Side-chain substitutions in a minibinder against an EF-hand protein from Hexamita inflata

Target EF-hand protein: MDRFRRIDQGGKNYIDANDLQVAFSTPASKYPIVGARMLLRLFADGSQMNFEQFVNMSKFIQQVLIAFKRHSPQGMQIAQFRAAIQELGIFIEEQTSISMYQLALDMNNNHFGLLEFQFVVVFLRLGEQLFNSWTGDGDGLLHIGYERMLCLLMWFM

Starting minibinder: MRSSSSDVRAAFFRFLESFFKNLLAFLKATGGNPFDFSSEGGREALSAFLRELAEAFQEFEREFRRQ

This is the structural model for those sequences.
Amino acid sequence: MDRFRRIDQGGKNYIDANDLQVAFSTPASKYPIVGARMLLRLFADGSQMNFEQFVNMSKFIQQVLIAFKRHSPQGMQIAQFRAAIQELGIFIEEQTSISMYQLALDMNNNHFGLLEFQFVVVFLRLGEQLFNSWTGDGDGLLHIGYERMLCLLMWFM
Amino acid sequence: MRSSSSDVRAAFFRFLESFFKNLLAFLKATGGNPFDFSSEGGREALSAFLRELAEAFQEFEREFRRQ
């Protein structure tokens, strides 16, 4: 509860994307608002996160931190990144994981730290959720079209 | 030939890779403001983003239909 109240700027009794962005930013690195919006999509109902949803998100973030620290005592290279995401239950093709790692590296001047790892993991977890939502009803129908896909993804921007 | 469920999933994640790549390039070109189209670089980044995303999504749709 104490952490929830500190992150909830203005005492609204919910956490929004700006609150999350501030909470994950450091003086040296501003966490992308896209990352905060992805967390709300994963754990909140809409754009506002209540206390129970915050607890669930916090448990996930703690798992991410543990996996990062276990696999990156001297920094995280591609092999450690692949092992860490597999520990978190994320199973993707090798080439995709290499591309994601390299893109995140390029984003932060060849630095791959906890924030980069967290951002990529959150992105991949959301991707798994979207894949299941769009294809997982078992009815043989794709429950998304190009226009709605674009509107959804642009919402994160 | 029919696609397996793993082929469809692989195509989906290639689509997400394309989205991630183009999102990062777009944010870099616009200085973190996705709606700043005052520069030629920002307009070109948006055009590339939309074109590449459409192509990757169509590939995913194609694989799904082959299932």

All structures described here are models, and every effect on binding is a computed estimate that has not been tested by experiment.

The first variant combined Phe12→Met and Phe20→Trp in the binder's first helix. Phe12 had rested against target Gly127, Leu130, Phe131 and Trp134, and Phe20 against target Met100, Leu103, Phe119, Val120 and Phe123. The pair was predicted to destabilize the complex severely, and the starting design remained the incumbent. No reliable binding arrangement emerged. Tryptophan may have been too bulky, or methionine a poor replacement for a flat ring, but the effects could not be separated.

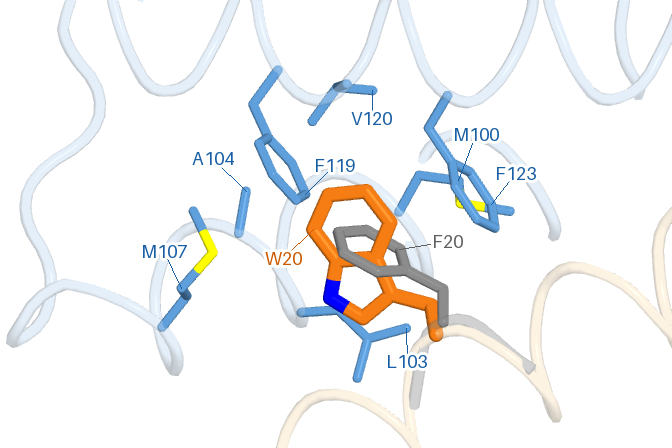
Phe20→Trp near target Met100, Leu103, Phe119 and Phe123, with the old side chain in gray, the new one in orange and target residues in blue. Each close-up shows one of several predicted models, with close polar atoms joined by dashes; some don't hold up in repeat predictions, and the text doesn't count them.

Phe20→Leu altered the same position alone, replacing the ring that lay in the hydrophobic patch around target Phe119 and Phe123. It was predicted to strengthen binding and became the incumbent. Leucine kept target Leu103, Phe119 and Phe123 while giving up Met100 and Val120. Since the gain came with less contact, a smaller aliphatic side chain probably fitted this patch more comfortably than a rigid ring.

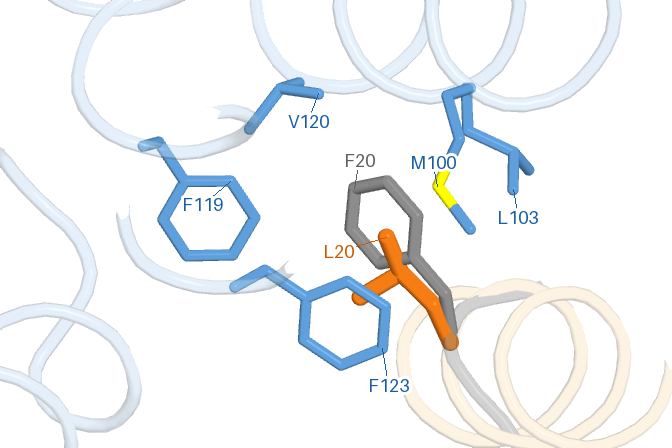
Phe20→Leu with target Met100, Leu103, Phe119, Val120 and Phe123.

Leu23→Phe in the first helix was paired with Phe49→Gln in the second. Both original residues touched target Met157, and Leu23 also reached target Val34. The variant came out behind in the prediction and was dropped. Phe23 kept the same partners, but Gln49 had no stable hold on the target, and binder Phe12 and Phe15 parted from target Trp134. The loss of hydrophobic cover at position 49 was a plausible cause, although the larger residue at 23 may have contributed.

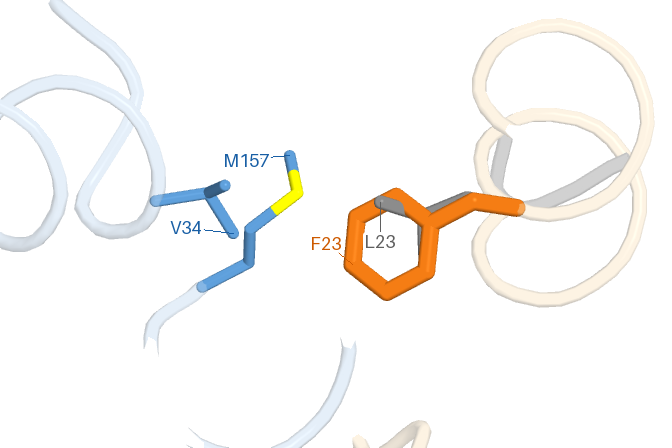
Leu23→Phe with target Val34 and Met157.

Phe60→Leu removed a second-helix ring that lay against Leu142 in a target loop. It was computed to be highly unfavorable and was not retained. Leucine still touched target Leu142 and added Ile144, but binder Phe15 lost target Trp134, Met149 and Leu153 and met Leu152 instead. The ring at 60 therefore seemed to help position neighboring parts of the interface.

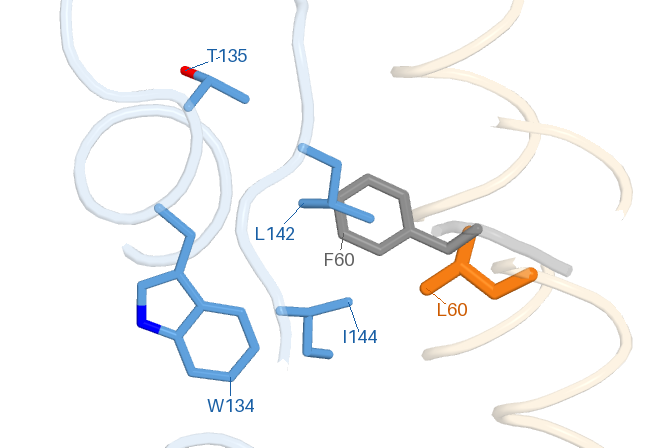
Phe60→Leu with target Trp134, Thr135, Leu142 and Ile144.

Leu20→Met returned to the binder site facing target Leu103, Phe119 and Phe123. Predicted binding was essentially unchanged, and leucine stayed. Methionine kept those partners and extended to target Val34 and Met38, while binder Phe19, Lys21 and Leu23 each lost contact with part of the target. The extra reach may have been offset by those losses, leaving the two aliphatic residues about equally suitable.

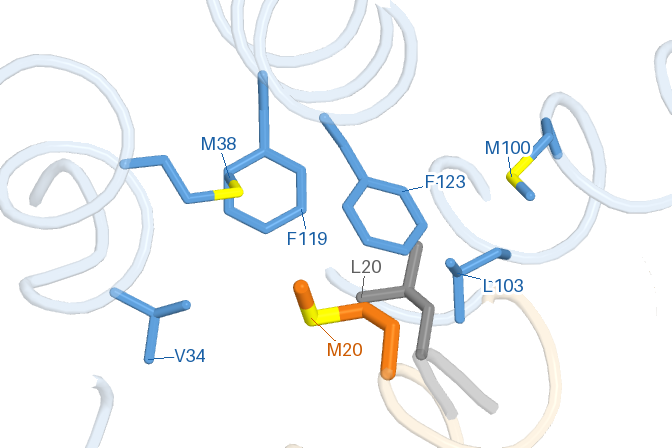
Leu20→Met with target Val34, Met38, Leu103, Phe119 and Phe123.

Phe15→Val shortened a first-helix side chain that spanned target Trp134, Met149 and Leu153. The substitution was predicted to weaken binding greatly and was rejected. Valine reached only Met149, and binder Phe49 and Leu53 came away from target Met157 and Leu153, respectively. Valine was probably too short to bridge these hydrophobic residues, and its branching near the backbone is also less suited to a helix.

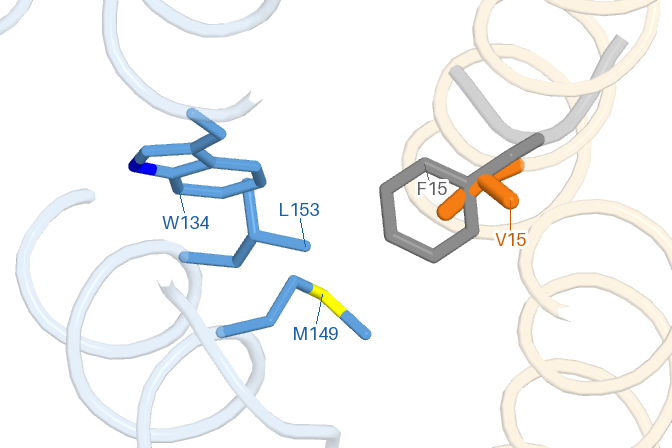
Phe15→Val with target Trp134, Met149 and Leu153.

Ala10→Lys placed a positive charge in the first helix, where alanine had only grazed target Glu93. The variant came out level with the incumbent in the prediction and was not adopted. Lysine lay against Glu93 and formed a salt bridge with it. Such pairs often yield little at the edge of an interface, where water competes for both charges, and that may have applied here.

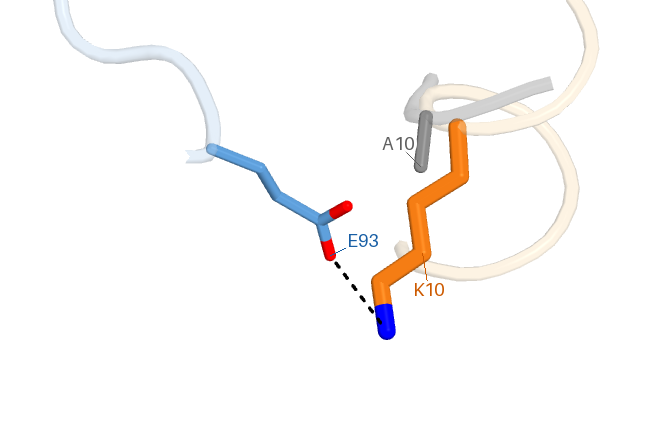
Ala10→Lys with target Glu93.

Leu16→Met changed a first-helix residue seated against target Phe123 and Gly127. It was predicted to stabilize the complex and was carried forward alongside Leu20. Methionine retained both partners and reached target Leu130, while binder Phe13 gained contact with Gly127. Glycine leaves a shallow hollow on a helix surface, and the unbranched, flexible methionine may have followed it more closely than leucine could.

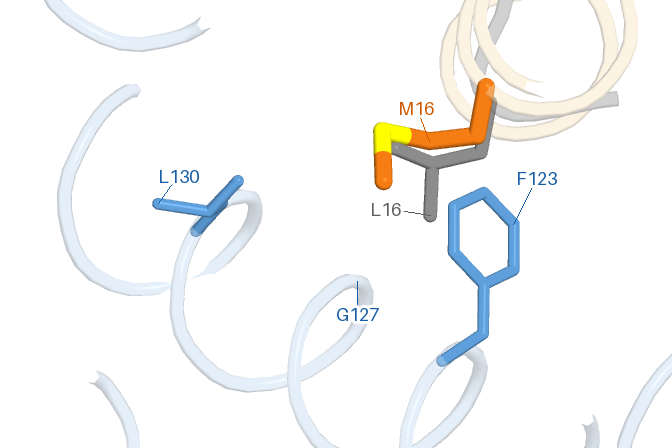
Leu16→Met with target Phe123, Gly127 and Leu130.

Phe13→Asp put a short acidic group in place of a first-helix ring that touched target Ile92, Thr96, Leu124, Gly127 and Glu128. The computed effect on binding was roughly neutral, and phenylalanine was kept. Aspartate touched only Thr96, and binder Arg9 lost both its hydrogen bond to the backbone of target Phe91 and its salt bridge with Glu128. The contacts did not explain why so much could be lost at so little cost.

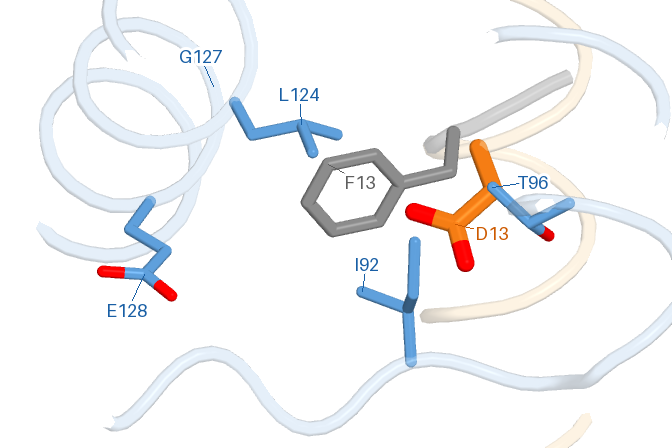
Phe13→Asp with target Ile92, Thr96, Leu124, Gly127 and Glu128.

Phe26→Leu and Ala54→Ser were introduced together. Phe26, in the first helix, had lain against target Met157, and Ala54, in the second, against target Tyr146. The combination came out ahead in the prediction and became the incumbent. Leu26 only brushed Met157, Ser54 stayed against Tyr146, and Phe35 in the binder's loop now met target Met154 and Met157. Binder Leu24 gained target Leu103, while Met16 lost Leu130. A smaller residue at 26 may have made room for the loop, but neither substitution was tested alone.

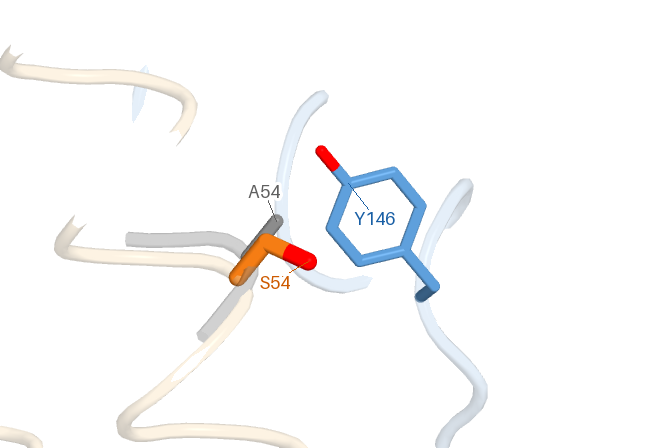
Ala54→Ser with target Tyr146.

Phe60→Tyr added a hydroxyl to the binder ring that now contacted target Phe131, Thr135 and Leu142. It was predicted to destabilize the complex markedly and was discarded. Tyrosine hydrogen-bonded to the backbone of Leu142 and touched Ile144, but left Phe131 and Thr135. As with leucine at this position, binder Phe15 exchanged target Trp134 and Leu153 for Leu152. Both results suggested that the site needed the particular shape of phenylalanine, and that a new hydrogen bond could not repay disturbed packing.

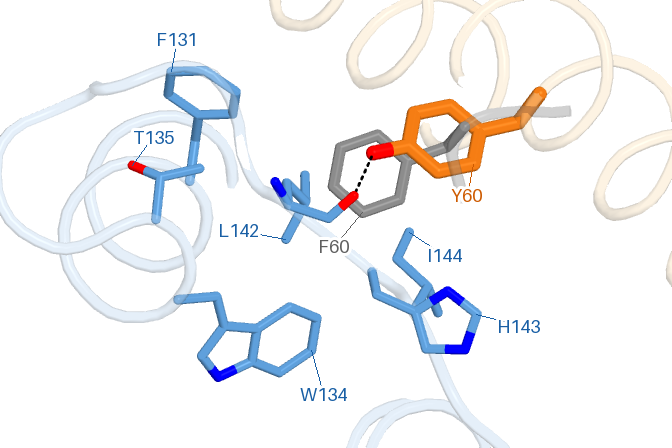
Phe60→Tyr with target Phe131, Thr135, Leu142 and Ile144.

Val8→Ala was combined with Asn33→Gly. Val8, early in the first helix, had leaned on target Phe131, whereas Asn33, in the binder's loop, had no persistent target partner. The pair was computed to be strongly unfavorable, leaving the incumbent in place. Ala8 scarcely reached Phe131, and Gly33 remained out of contact. Binder Leu24 lost target Leu103 and Met107, and binder Pro34 lost Met157. Reduced cover of Phe131, a more flexible loop, or both could have been responsible.

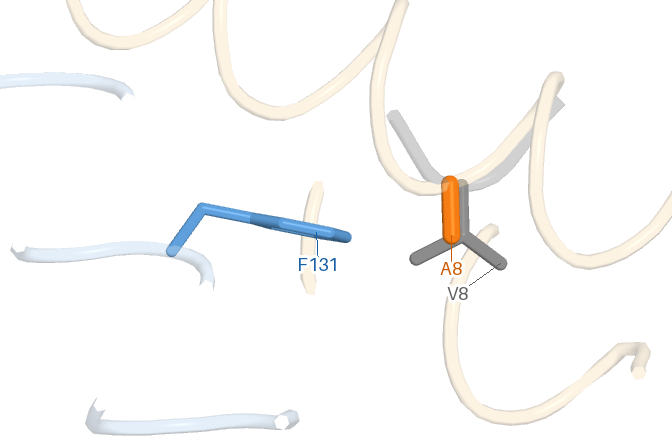
Val8→Ala with target Phe131.

Glu55→Gln removed a charge from a second-helix position that made no lasting contact with the target. Predicted binding hardly moved, and glutamate was retained. Glutamine likewise stayed clear of the target, consistent with an outward-facing site where either polar residue would serve.

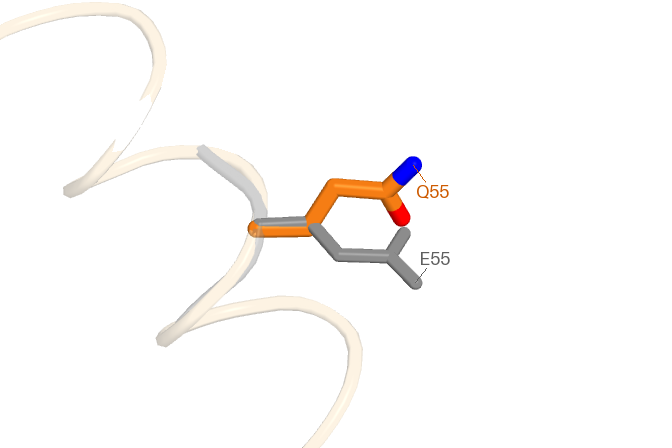
Glu55→Gln, with no target residue near enough to be drawn.

Leu27→Ile exchanged isomers late in the first helix, where leucine had no regular target partner. The variant was computed to be about as favorable as the incumbent, which stood. Isoleucine made only glancing contact with target Val34, probably too little to matter.

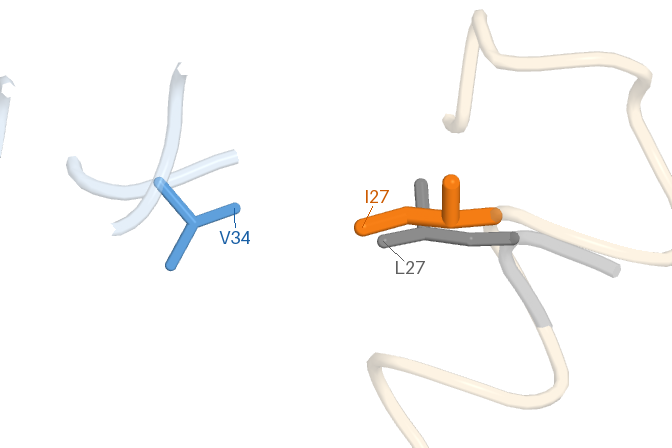
Leu27→Ile with target Val34.

Phe19→Val and Phe57→Glu removed a ring from each binder helix. Phe19 had touched target Phe123 and Leu153, while Phe57 had covered target Trp134, Ile144, Gly145, Tyr146 and Met149. The variant fell far behind in the prediction and was set aside. The binder shifted on the target, with Val19 meeting Phe123, Leu152 and Phe156. Glu57 kept Ile144 and Met149 and hydrogen-bonded to the backbone of Gly145, but lost Trp134 and Tyr146. A charge in this largely nonpolar site was probably costly, although the lost bulk at 19 could have mattered as much.

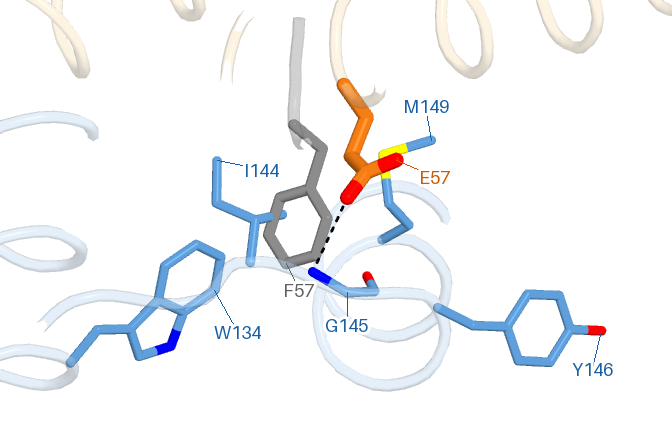
Phe57→Glu with target Trp134, Ile144, Gly145, Tyr146 and Met149.

Leu53→Val trimmed a second-helix residue that rested on target Met149 and Leu153. It was predicted to weaken binding sharply and was not carried forward. Valine kept only Met149, binder Phe15 also lost Leu153, and binder Phe19 moved from target Phe123 toward Leu152 and Phe156. The shorter side chain apparently left a gap that its neighbors could not fill without rearranging.

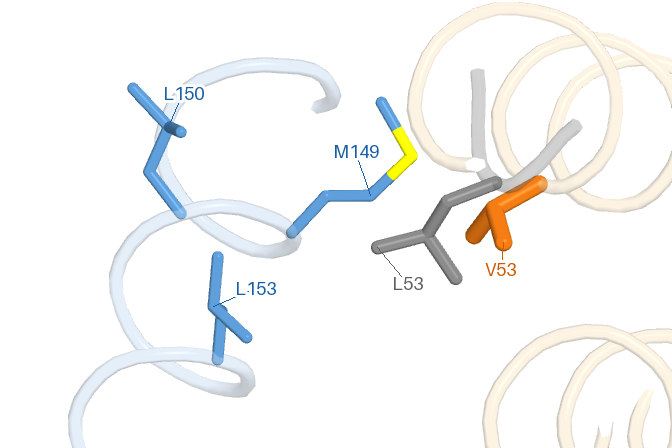
Leu53→Val with target Met149, Leu150 and Leu153.

Lys21→Trp and Leu53→Trp added a large ring to each binder helix. Lys21 had lain along target Leu103, and Leu53 against target Met149 and Leu153. Together they were predicted to destabilize the complex substantially, and the incumbent held. Trp21 hydrogen-bonded to target Ser99 and touched Gln102 and Leu103, while Trp53 kept leucine's partners. As with valine at 53, however, binder Phe15 lost target Leu153, Phe19 lost Phe123 and Leu23 lost Val34. This shared pattern suggested a site sensitive to size in either direction, though a contribution from Trp21 could not be excluded.

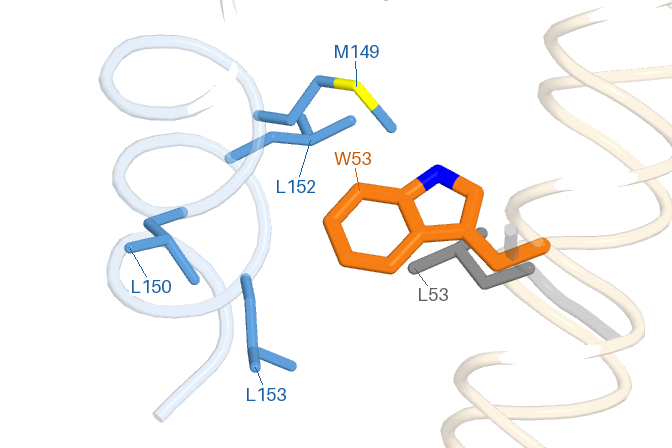
Leu53→Trp with target Met149, Leu150, Leu152 and Leu153.

The best design overall carried Leu16→Met, Phe20→Leu, Phe26→Leu and Ala54→Ser. It was predicted to bind far more strongly than the starting design, with a confidently modeled interface.

Final minibinder: MRSSSSDVRAAFFRFMESFLKNLLALLKATGGNPFDFSSEGGREALSAFLRELSEAFQEFEREFRRQ

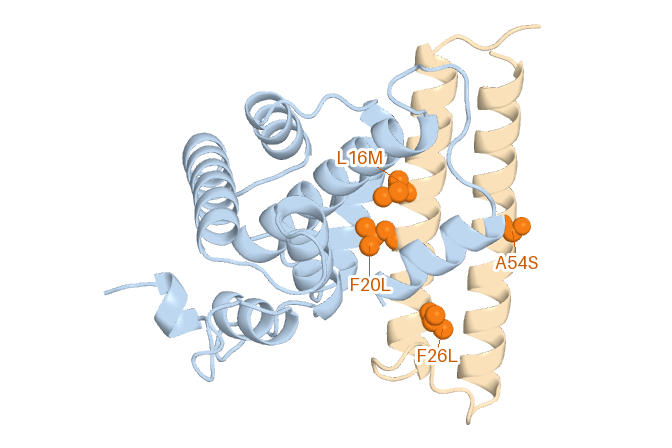
The final complex, with the target in pale blue, the binder in pale orange and the side chains that differ from the start as orange spheres.

Taken together, the predictions favored a closely fitted hydrophobic face spread over both binder helices. The clearest preferences were for phenylalanine at 15, against target Trp134, Met149 and Leu153; phenylalanine at 60, against target Phe131, Thr135 and Leu142; and leucine at 53, against target Met149 and Leu153. Near target Phe123, aliphatic residues were favored, with methionine at 16 and leucine or methionine at 20. Leu26 and Ser54 were supported only as a pair. Binder Val8, Phe12, Phe19, Phe49 and Phe57 also appeared worth keeping hydrophobic and at their original size, although each was changed only alongside another residue.

The predictions argued against shrinking positions 15 and 53, against leucine or tyrosine at 60 and, less certainly, against tryptophan at 20 or 53 and polar residues at 49 or 57. Binder positions 10, 13, 27 and 55 tolerated the substitutions tried. No variant that added a salt bridge or hydrogen bond came out ahead, so the models favored preserving the fit of the nonpolar core over adding polar contacts.